# Mutations in a minibinder against a lectin-like protein from Styela clava

The target is a lectin-like protein from Styela clava, or possibly one domain of it.

Target sequence: MAELKLEIQQIREQMKEMISKSRGIEANSAETWYKARNNYRYKLFLENVSYDVAQGNCMRNGGRLASAGIRDENVRREILPLVKIGGFNTWIGLNDIQEENTFIWEDGVTATAGSILWGDHQPNSHGGNQDCVEMRGSLDWELNDEGCHIKLKYLCEIEP

Starting binder sequence: SLSPEEEELFEEMARIVKEIAELEEQIGRKPSYAVAAEVAELQLEFVEIAAQMPGKEDEIERRFREIFKDDEMAREVIELAFRYLRR

Folding the sequences together gives this model.
């Protein structure tokens, strides 16, 4: 009990430190895009909006909801501190809107079975028609399907 | 129902919801990663407190929805928080 409680406390402190470091790096650059190792640029938008509004906003910025960076483990790890600034939930560029159970990334890549880092027991289509995908902190920032009308902060990516 | 100790935890969670809602309104007026990071830390604190009352999530959510029924931002905060807790 004491050992497990100490481990949980250490994890929480590590997460808080990551958020604080991201705040220090990104606090003076809310209008600035972060250039990742794949030469794509990433920006967390702080408006809580529906998926289609988030998608449109990313497009108006010359990009799309984050796709390639989420699939690449090294890039995802690099940009995760930015996602964590947004707190609980963040829209990313994955959905099965066009065909139920066929998930397609907004850069056109079709997700194969097993290629998606679903959180435990996901996707579950809770309440039906959960066609849009978020990164969820309660699933260790892994992926979860969610109702597309739910208002969340969102992550955009722009190709070089 | 909540014990007296759990009622104190409930009241602290309610203060956190109100604080988050105020900060989210501030972000809506002027985006700030520093303020957003403050919200994220409060969200983690909310979760830490809720974890001390396992199995009480439905009662707590029901009460928060009544307390904050006239505060649109707080209702959105509550909806996201309890989605987070229920997985």
């Amino acid at each position: 009990m004491a050992e497990l409680k100490l481990e949980i406390q250490q994890i929480r402190e590590q997460m808080k430190e990551m958020i604080s470091k991201s705040r220090g790096i990104e606090a003076n650059s809310a209008e600035t895009w972060y250039k990742a190792r794949n030469n794509y640029r990433y920006k967390l938008f702080l408006e809580n909006v529906s998926y289609d509004v988030a998608q449109g906003n990313c497009m108006r910025n010359g990009g799309r909801l984050a796709s390639a960076g989420i699939r690449d483990e090294n890039v995802r790890r690099e940009i995760l501190p930015l996602v964590k600034i947004g707190g609980f939930n963040t829209w990313i560029g994955l959905n099965d809107i066009q065909e139920e159970n066929t998930f397609i990334w907004e850069d056109g890549v079709t997700a194969t079975a097993g290629s998606i880092l679903w959180g435990d027991h996901q996707p579950n289509s809770h309440g039906g028609n959960q066609d849009c995908v978020e990164m969820r902190g309660s699933l260790d920032w892994e992926l979860n399907d969610e109702g597309c009308h739910i208002k969340l902060k969102y992550l955009c990516e722009i190709e070089p | 129902s909540l014990s007296p100790e759990e009622e104190e935890l409930f009241e602290e969670m309610a203060r956190i919801v109100k604080e988050i809602a105020e900060l989210e309104e501030q972000i809506g007026r002027k985006p700030s990663y520093a303020v957003a990071a403050e919200v994220a830390e409060l969200q983690l604190e909310f979760v830490e407190i809720a974890a001390q009352m396992p199995g009480k999530e439905d009662e707590i959510e029901r009460r928060f929805r009544e307390i904050f029924k006239d505060d649109e931002m707080a209702r959105e905060v509550i909806e996201l928080a309890f989605r987070y807790l229920r997985r």

All structures and effects on binding described here are computed predictions, not measurements.

## 1. Y33M/R83Q/Y84W

Binder Tyr33, in helix 2, packs against a largely nonpolar target patch including Ala30, Leu46, Leu82 and Ile85, and hydrogen-bonds to the target's Leu44 backbone. In helix 4, Arg83 forms a salt bridge with target Glu146, and Tyr84 rests on target Phe88.

This form of the binder is predicted to grip the target far less tightly than the starting design, which remains the template for further mutations. No reliable pose emerges, so the loss cannot be traced to one position.

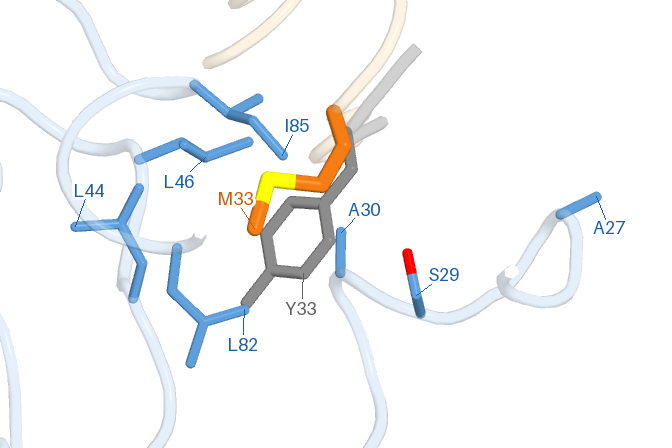
Y33M near target Ala30, Leu44, Leu46, Leu82 and Ile85, with the old side chain gray, the new one orange and target residues blue. Each close-up shows one of several predicted models, with close polar atoms joined by dashes; only those that persist from model to model count as bonds in the text.

## 2. Y33M/Q43S/Y84I

Binder Tyr33 again becomes methionine, while Gln43 and Tyr84, which both lie against target Phe88, become smaller residues.

The substitutions greatly reduce predicted affinity and are discarded. The binder's placement is again uncertain. Methionine lacks tyrosine's ring and hydroxyl, which may matter, but weaker packing around Phe88 could also contribute.

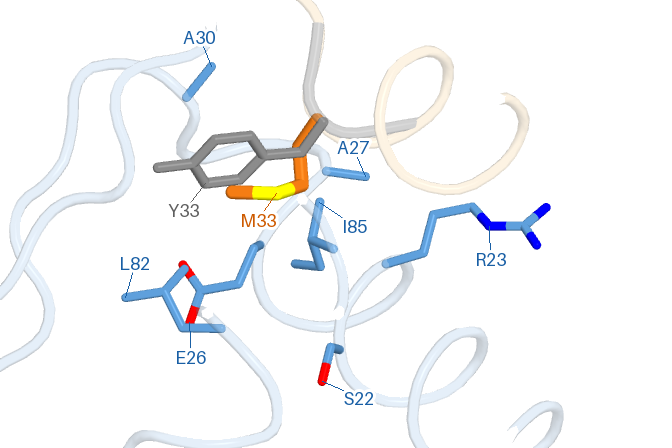
Y33M laid onto the template's pose, near target Glu26, Ala30, Leu82 and Ile85.

## 3. A40M/R83Y

Binder Ala40, in helix 2, only grazes target Ile19, Lys84, Ile85 and Gly87. Binder Arg83 pairs with target Glu146 and packs on Ile150.

With these mutations, the predicted verdict is severe impairment, and the template stands. Met40 reaches target Met15, Gly87 and Phe88, while Tyr83 trades the salt bridge for a hydrogen bond. The pose shifts, and binder Tyr33 loses its hold on target Leu44. Added bulk or lost charge may be unsettling the interface.

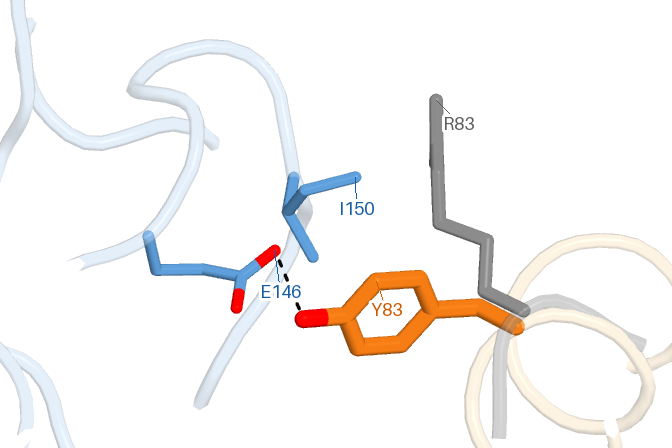
R83Y beside target Glu146 and Ile150, with the old binder laid onto the new pose.

## 4. A40G/Y84W

Binder Ala40 has little contact with the target, whereas Tyr84 packs on target Phe88, Gly137 and Ser138.

The computed effect on binding is unfavorable, and neither mutation is kept. Trp84 still reaches Phe88 and Ser138 and adds target Arg136, but neighboring Arg83 loses its backbone hydrogen bond to Arg136. The larger ring may fit less well, or glycine may destabilize helix 2.

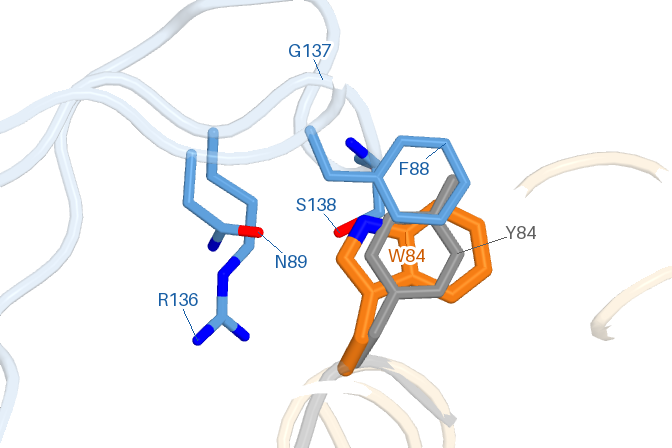
Y84W near target Phe88, Arg136, Gly137 and Ser138, with the old binder laid onto the new pose.

## 5. P31Y/Y33M/R83V

Binder Pro31, in a loop, brushes target Ala30 and Leu46. It changes together with Tyr33, on the nonpolar patch, and Arg83, the partner of target Glu146.

Predicted binding drops sharply, so the template is unchanged. No dependable pose is found. Every variant carrying Y33M so far behaves this way, which casts suspicion on that mutation without isolating it.

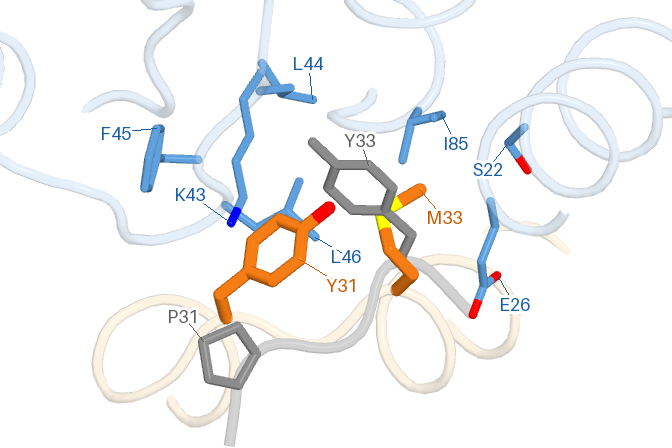
Y33M and P31Y near target Glu26, Leu44, Leu46 and Ile85.

## 6. L44F

Binder Leu44, in helix 2, makes only marginal contact with target Met15.

In this binder, L44F boosts predicted binding, and the variant becomes the template. Phe44 packs against target Ile11, Gly87, Phe88 and Trp141. Binder Ala40, Glu48 and Leu80 also gain packing, on target Met15, Ile8 and Phe88 respectively. The aromatic ring probably fills a hydrophobic pocket that leucine leaves largely empty.

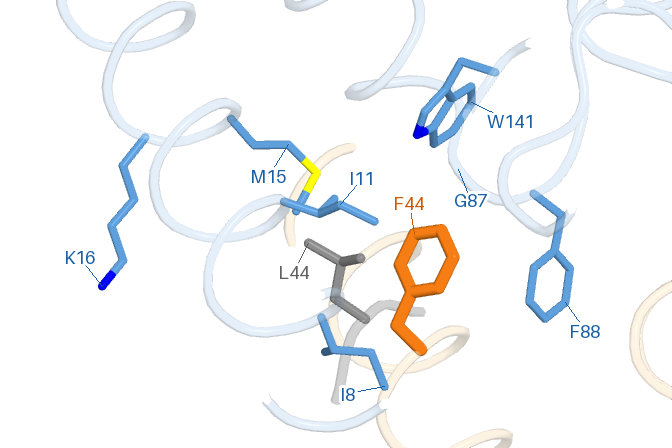
L44F among target Ile11, Met15, Gly87, Phe88 and Trp141.

## 7. A40Y

Binder Ala40, one helical turn from Phe44, now packs on target Met15.

The A40Y form is expected to hold the target much less tightly and is dropped. Tyr40 reaches target Ile8, Ile11, Gly87, Phe88 and Trp141, but binder Phe44 loses Gly87 and Phe88, and Gln43 loses its hydrogen bond to the Phe88 backbone. The two rings appear to compete for one pocket, so the new contacts come at the expense of existing ones.

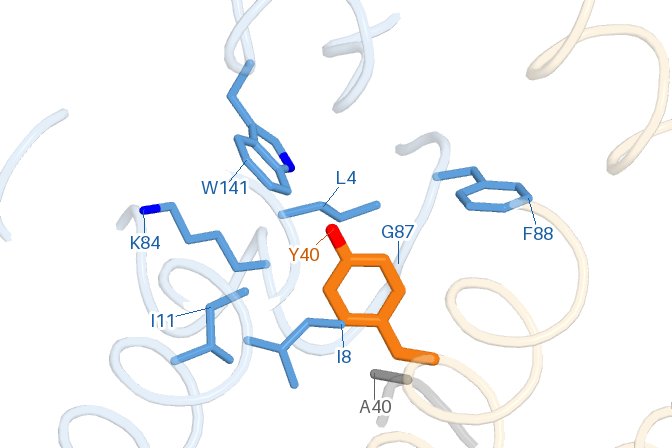
A40Y among target Ile8, Ile11, Gly87, Phe88 and Trp141.

## 8. E41T/L80Q

Binder Glu41, in helix 2, lies at the edge of contact with target Arg12, Met15 and Lys16. Leu80, in helix 4, packs on target Phe88.

The substitutions enhance predicted affinity, and both enter the template. Thr41 remains peripheral, and Gln80 still packs on Phe88. Elsewhere, binder Phe44 gains target Gly137 and Glu48 hydrogen-bonds to target Gln9, while some other polar contacts disappear. The mutated residues' own contacts do not explain the gain.

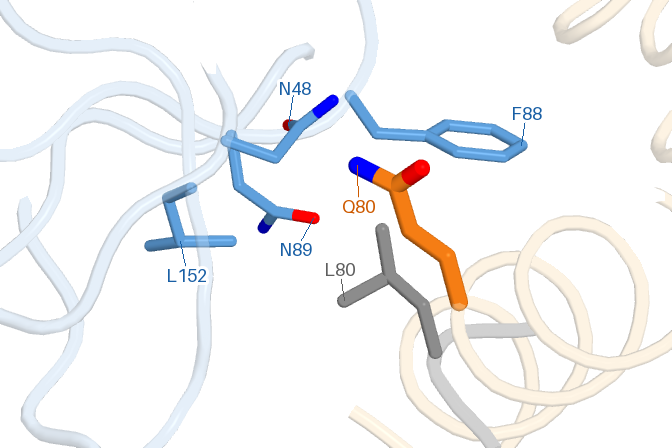
L80Q near target Asn48, Phe88, Asn89 and Leu152.

## 9. Q43A/Q52M

Binder Gln43 packs on target Phe88 and hydrogen-bonds to its backbone. Gln52, farther along helix 2, lightly touches target Met1 and Lys5.

Introducing this pair brings a large predicted impairment, and the template is retained. Ala43 still touches Phe88 but loses the hydrogen bond, and Met52 packs on target Glu7. Binder Phe44 loses target Ile8 and Gly87. Gln43 may help seat helix 2, although Q52M could share the blame.

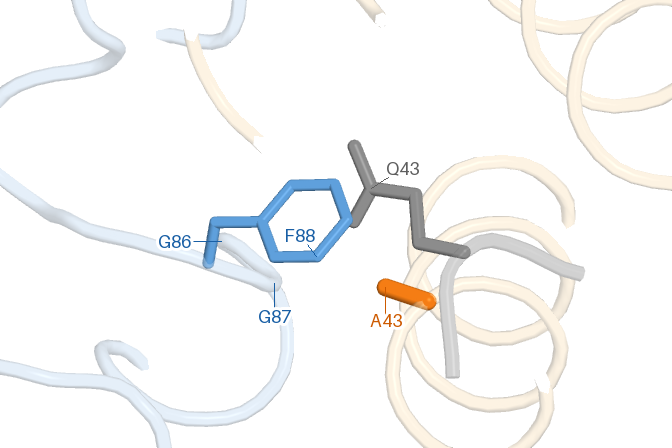
Q43A beside target Gly86, Gly87 and Phe88.

## 10. T41L/V47A/E76M

Binder Thr41 skims target Arg12, Met15, Lys16 and Ile19, and Val47 packs on target Ile8 and Phe88. Glu76, in helix 4, has no stable target contact.

The predicted effect is favorable, and all three mutations join the template. Leu41 packs on Met15 and Ile19, Ala47 keeps valine's partners, and Met76 lies against target Asn48 and Lys151. Binder Phe44 regains target Trp141 while losing Ile8. Nonpolar packing at previously underused positions plausibly helps, though the individual contributions are unresolved.

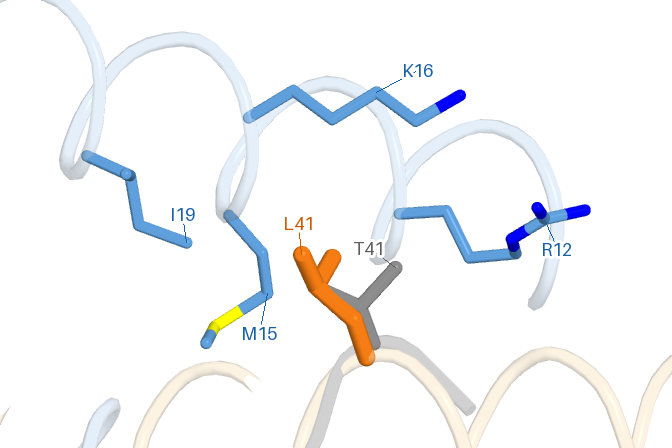
T41L near target Arg12, Met15, Lys16 and Ile19.

## 11. Q43V/R83V

Binder Gln43 hydrogen-bonds to the backbone of target Phe88, while Arg83 pairs with target Glu146 and packs on Ile150.

Given these mutations, modelled binding falls steeply, and both are rejected. Val43 packs on target Gly87 and Phe88, and Val83 on Glu146, but valine can supply neither side chain's polar interaction. The pose shifts, and binder Phe44 loses target Arg12, Gly87 and Phe88. The lost interactions may help keep the ring aligned with its pocket.

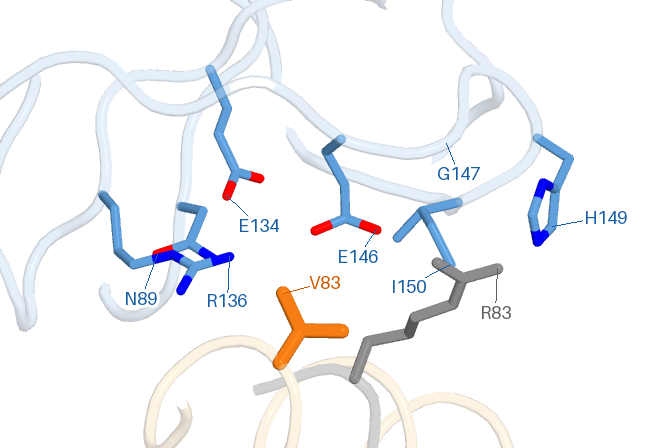
R83V near target Arg136, Glu146 and Ile150.

## 12. Q52N/Y84M

Binder Gln52 packs on target Lys5. Tyr84 packs on target Phe88, Arg136 and Gly137, and hydrogen-bonds to the last two.

In this binder, the pair reduces predicted binding and is not carried forward. Asn52 adds a hydrogen bond to Lys5, but Met84 only packs, on Phe88 and Ser138. Binder Met76 and Glu79 also lose target Lys151 and Ile150, respectively. Removing the tyrosine may loosen helix 4 by more than Asn52 can offset.

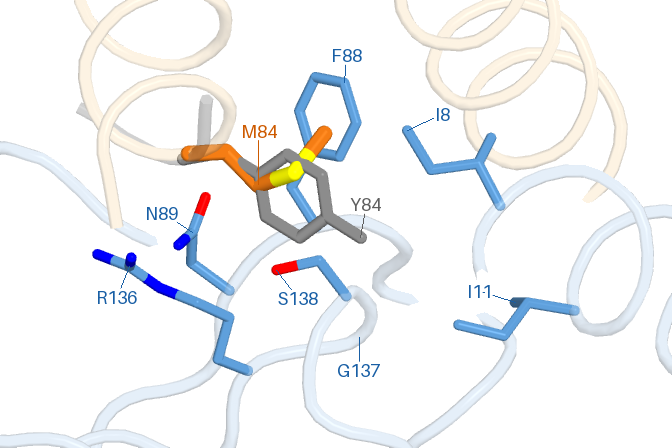
Y84M near target Phe88, Arg136, Gly137 and Ser138.

## 13. E24Y/I27M

In helix 1, binder Glu24 hydrogen-bonds to target Asn48 and forms a salt bridge with Lys153. Binder Ile27 packs on target Leu46.

This form is predicted to grip the target far more weakly, leaving the template in place. It has no trustworthy pose, so contacts offer no explanation. Losing the negative charge opposite Lys153 is one possible cause, and poorer packing on Leu46 another.

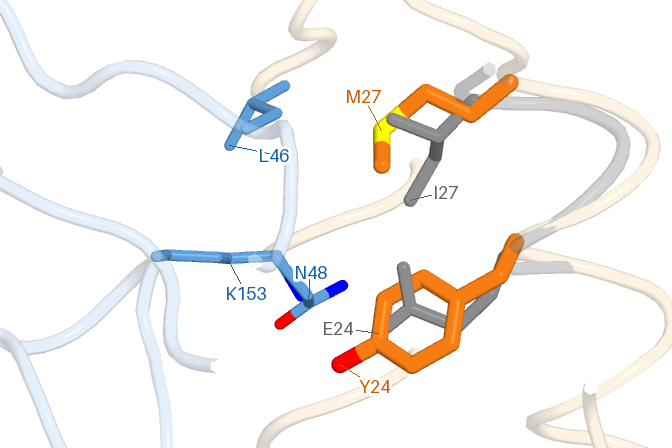
E24Y and I27M laid onto the template's pose, near target Leu46, Asn48 and Lys153.

## 14. Y33I/E48W

Binder Tyr33 spans the patch around target Leu46 and Ile85 and hydrogen-bonds to the target's Leu44 backbone. Binder Glu48 hydrogen-bonds to target Gln9 and pairs with Arg12.

The substitutions lower predicted affinity and are set aside. Ile33 keeps only target Ala30, Leu46 and Ile85, without the hydrogen bond. Trp48 packs on target Leu4 and Ile8, and binder Glu45 takes over the salt bridge to Arg12. Like methionine, isoleucine may cover the patch too poorly, although the polar contacts lost at position 48 could also count.

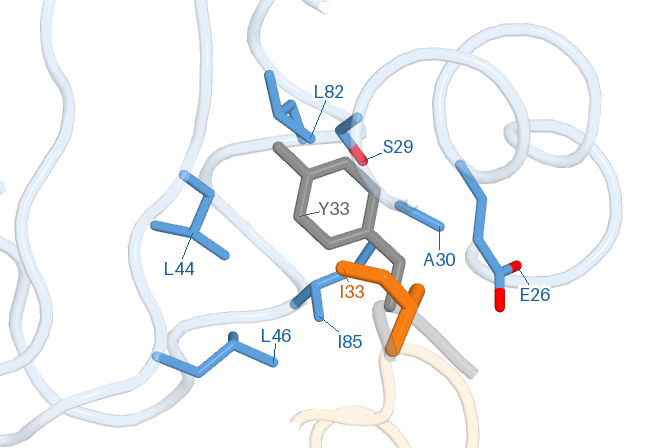
Y33I near target Ala30, Leu44, Leu46, Leu82 and Ile85.

## 15. F44E

Binder Phe44 sits among target Ile11, Arg12, Met15, Gly87, Phe88, Gly137 and Trp141.

If F44E is introduced, binding is expected to suffer, so phenylalanine stays. Glu44 hardly reaches Ile11 and Gly137, and binder Leu41 and Ala47 lose target Ile19 and Ile8, respectively. A carboxylate is presumably ill suited to this mostly hydrophobic pocket and, like the original leucine, leaves it underfilled.

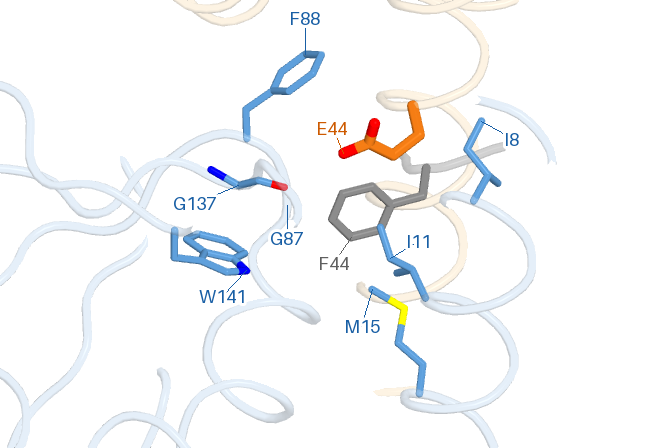
F44E near target Ile11, Met15, Phe88, Gly137 and Trp141.

## 16. R87I

Binder Arg87, the C-terminal residue, forms salt bridges with target Asp145 and Glu146. It also hydrogen-bonds to target Asn124 and the Asp145 backbone, and packs on Arg136.

The computed effect is unfavorable, and arginine is kept. Ile87 makes only glancing contact with target Gln122, Arg136 and Asn144. This acidic site probably needs the reach and positive charge that isoleucine lacks.

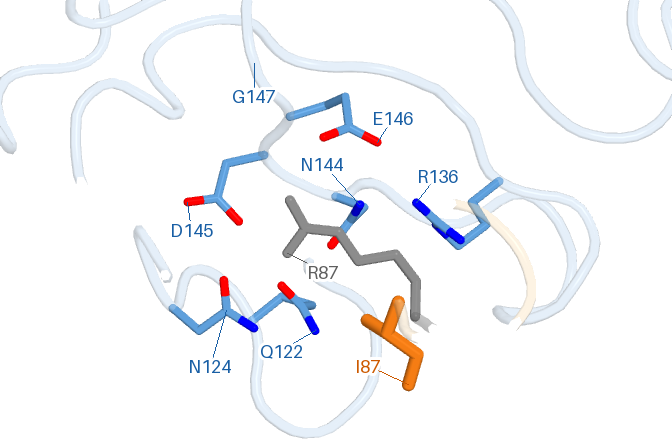
R87I near target Asn124, Arg136, Asp145 and Glu146.

## The best design

The best design is variant 10, which carries E41L/L44F/V47A/E76M/L80Q relative to the start. It is predicted to bind far better than the starting design, and its interface is modelled with confidence.

Final binder sequence: SLSPEEEELFEEMARIVKEIAELEEQIGRKPSYAVAAEVALLQFEFAEIAAQMPGKEDEIERRFREIFKDDEMARMVIEQAFRYLRR

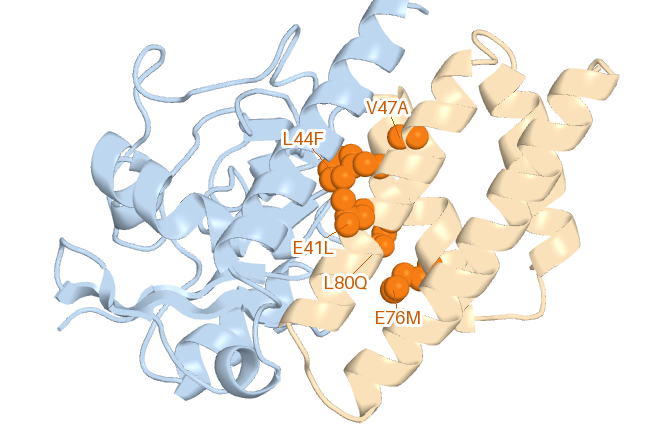
The final complex, with the target pale blue, the binder pale orange and side chains that differ from the start as orange spheres.

## What the target wants from a binder

The predictions favor an aromatic ring at binder position 44, filling the pocket formed by target Ile11, Met15, Gly87, Phe88 and Trp141, and arginine at 87, facing target Asp145 and Glu146. They also favor keeping position 40 as alanine, since tyrosine there appears to crowd Phe44. Single mutations support each of these points.

The remaining preferences rest on combined mutations and are less certain. Tyrosines at binder positions 33 and 84 provide both packing and hydrogen bonds, around target Leu46 and Phe88 respectively. Binder Gln43 bonds to the Phe88 backbone, and Ile27 packs on Leu46. Binder Glu24, Glu48 and Arg83 complement the charges of target Lys153, Arg12 and Glu146. Nonpolar Leu41 and Met76 add packing on target Met15 and Ile19 and on Asn48 and Lys151, while Ala47 and Gln80 are at least tolerated.

The predictions argue against a negative charge in the hydrophobic pocket, a second large ring competing for it, and trading well-placed hydrogen bonds or salt bridges for packing alone.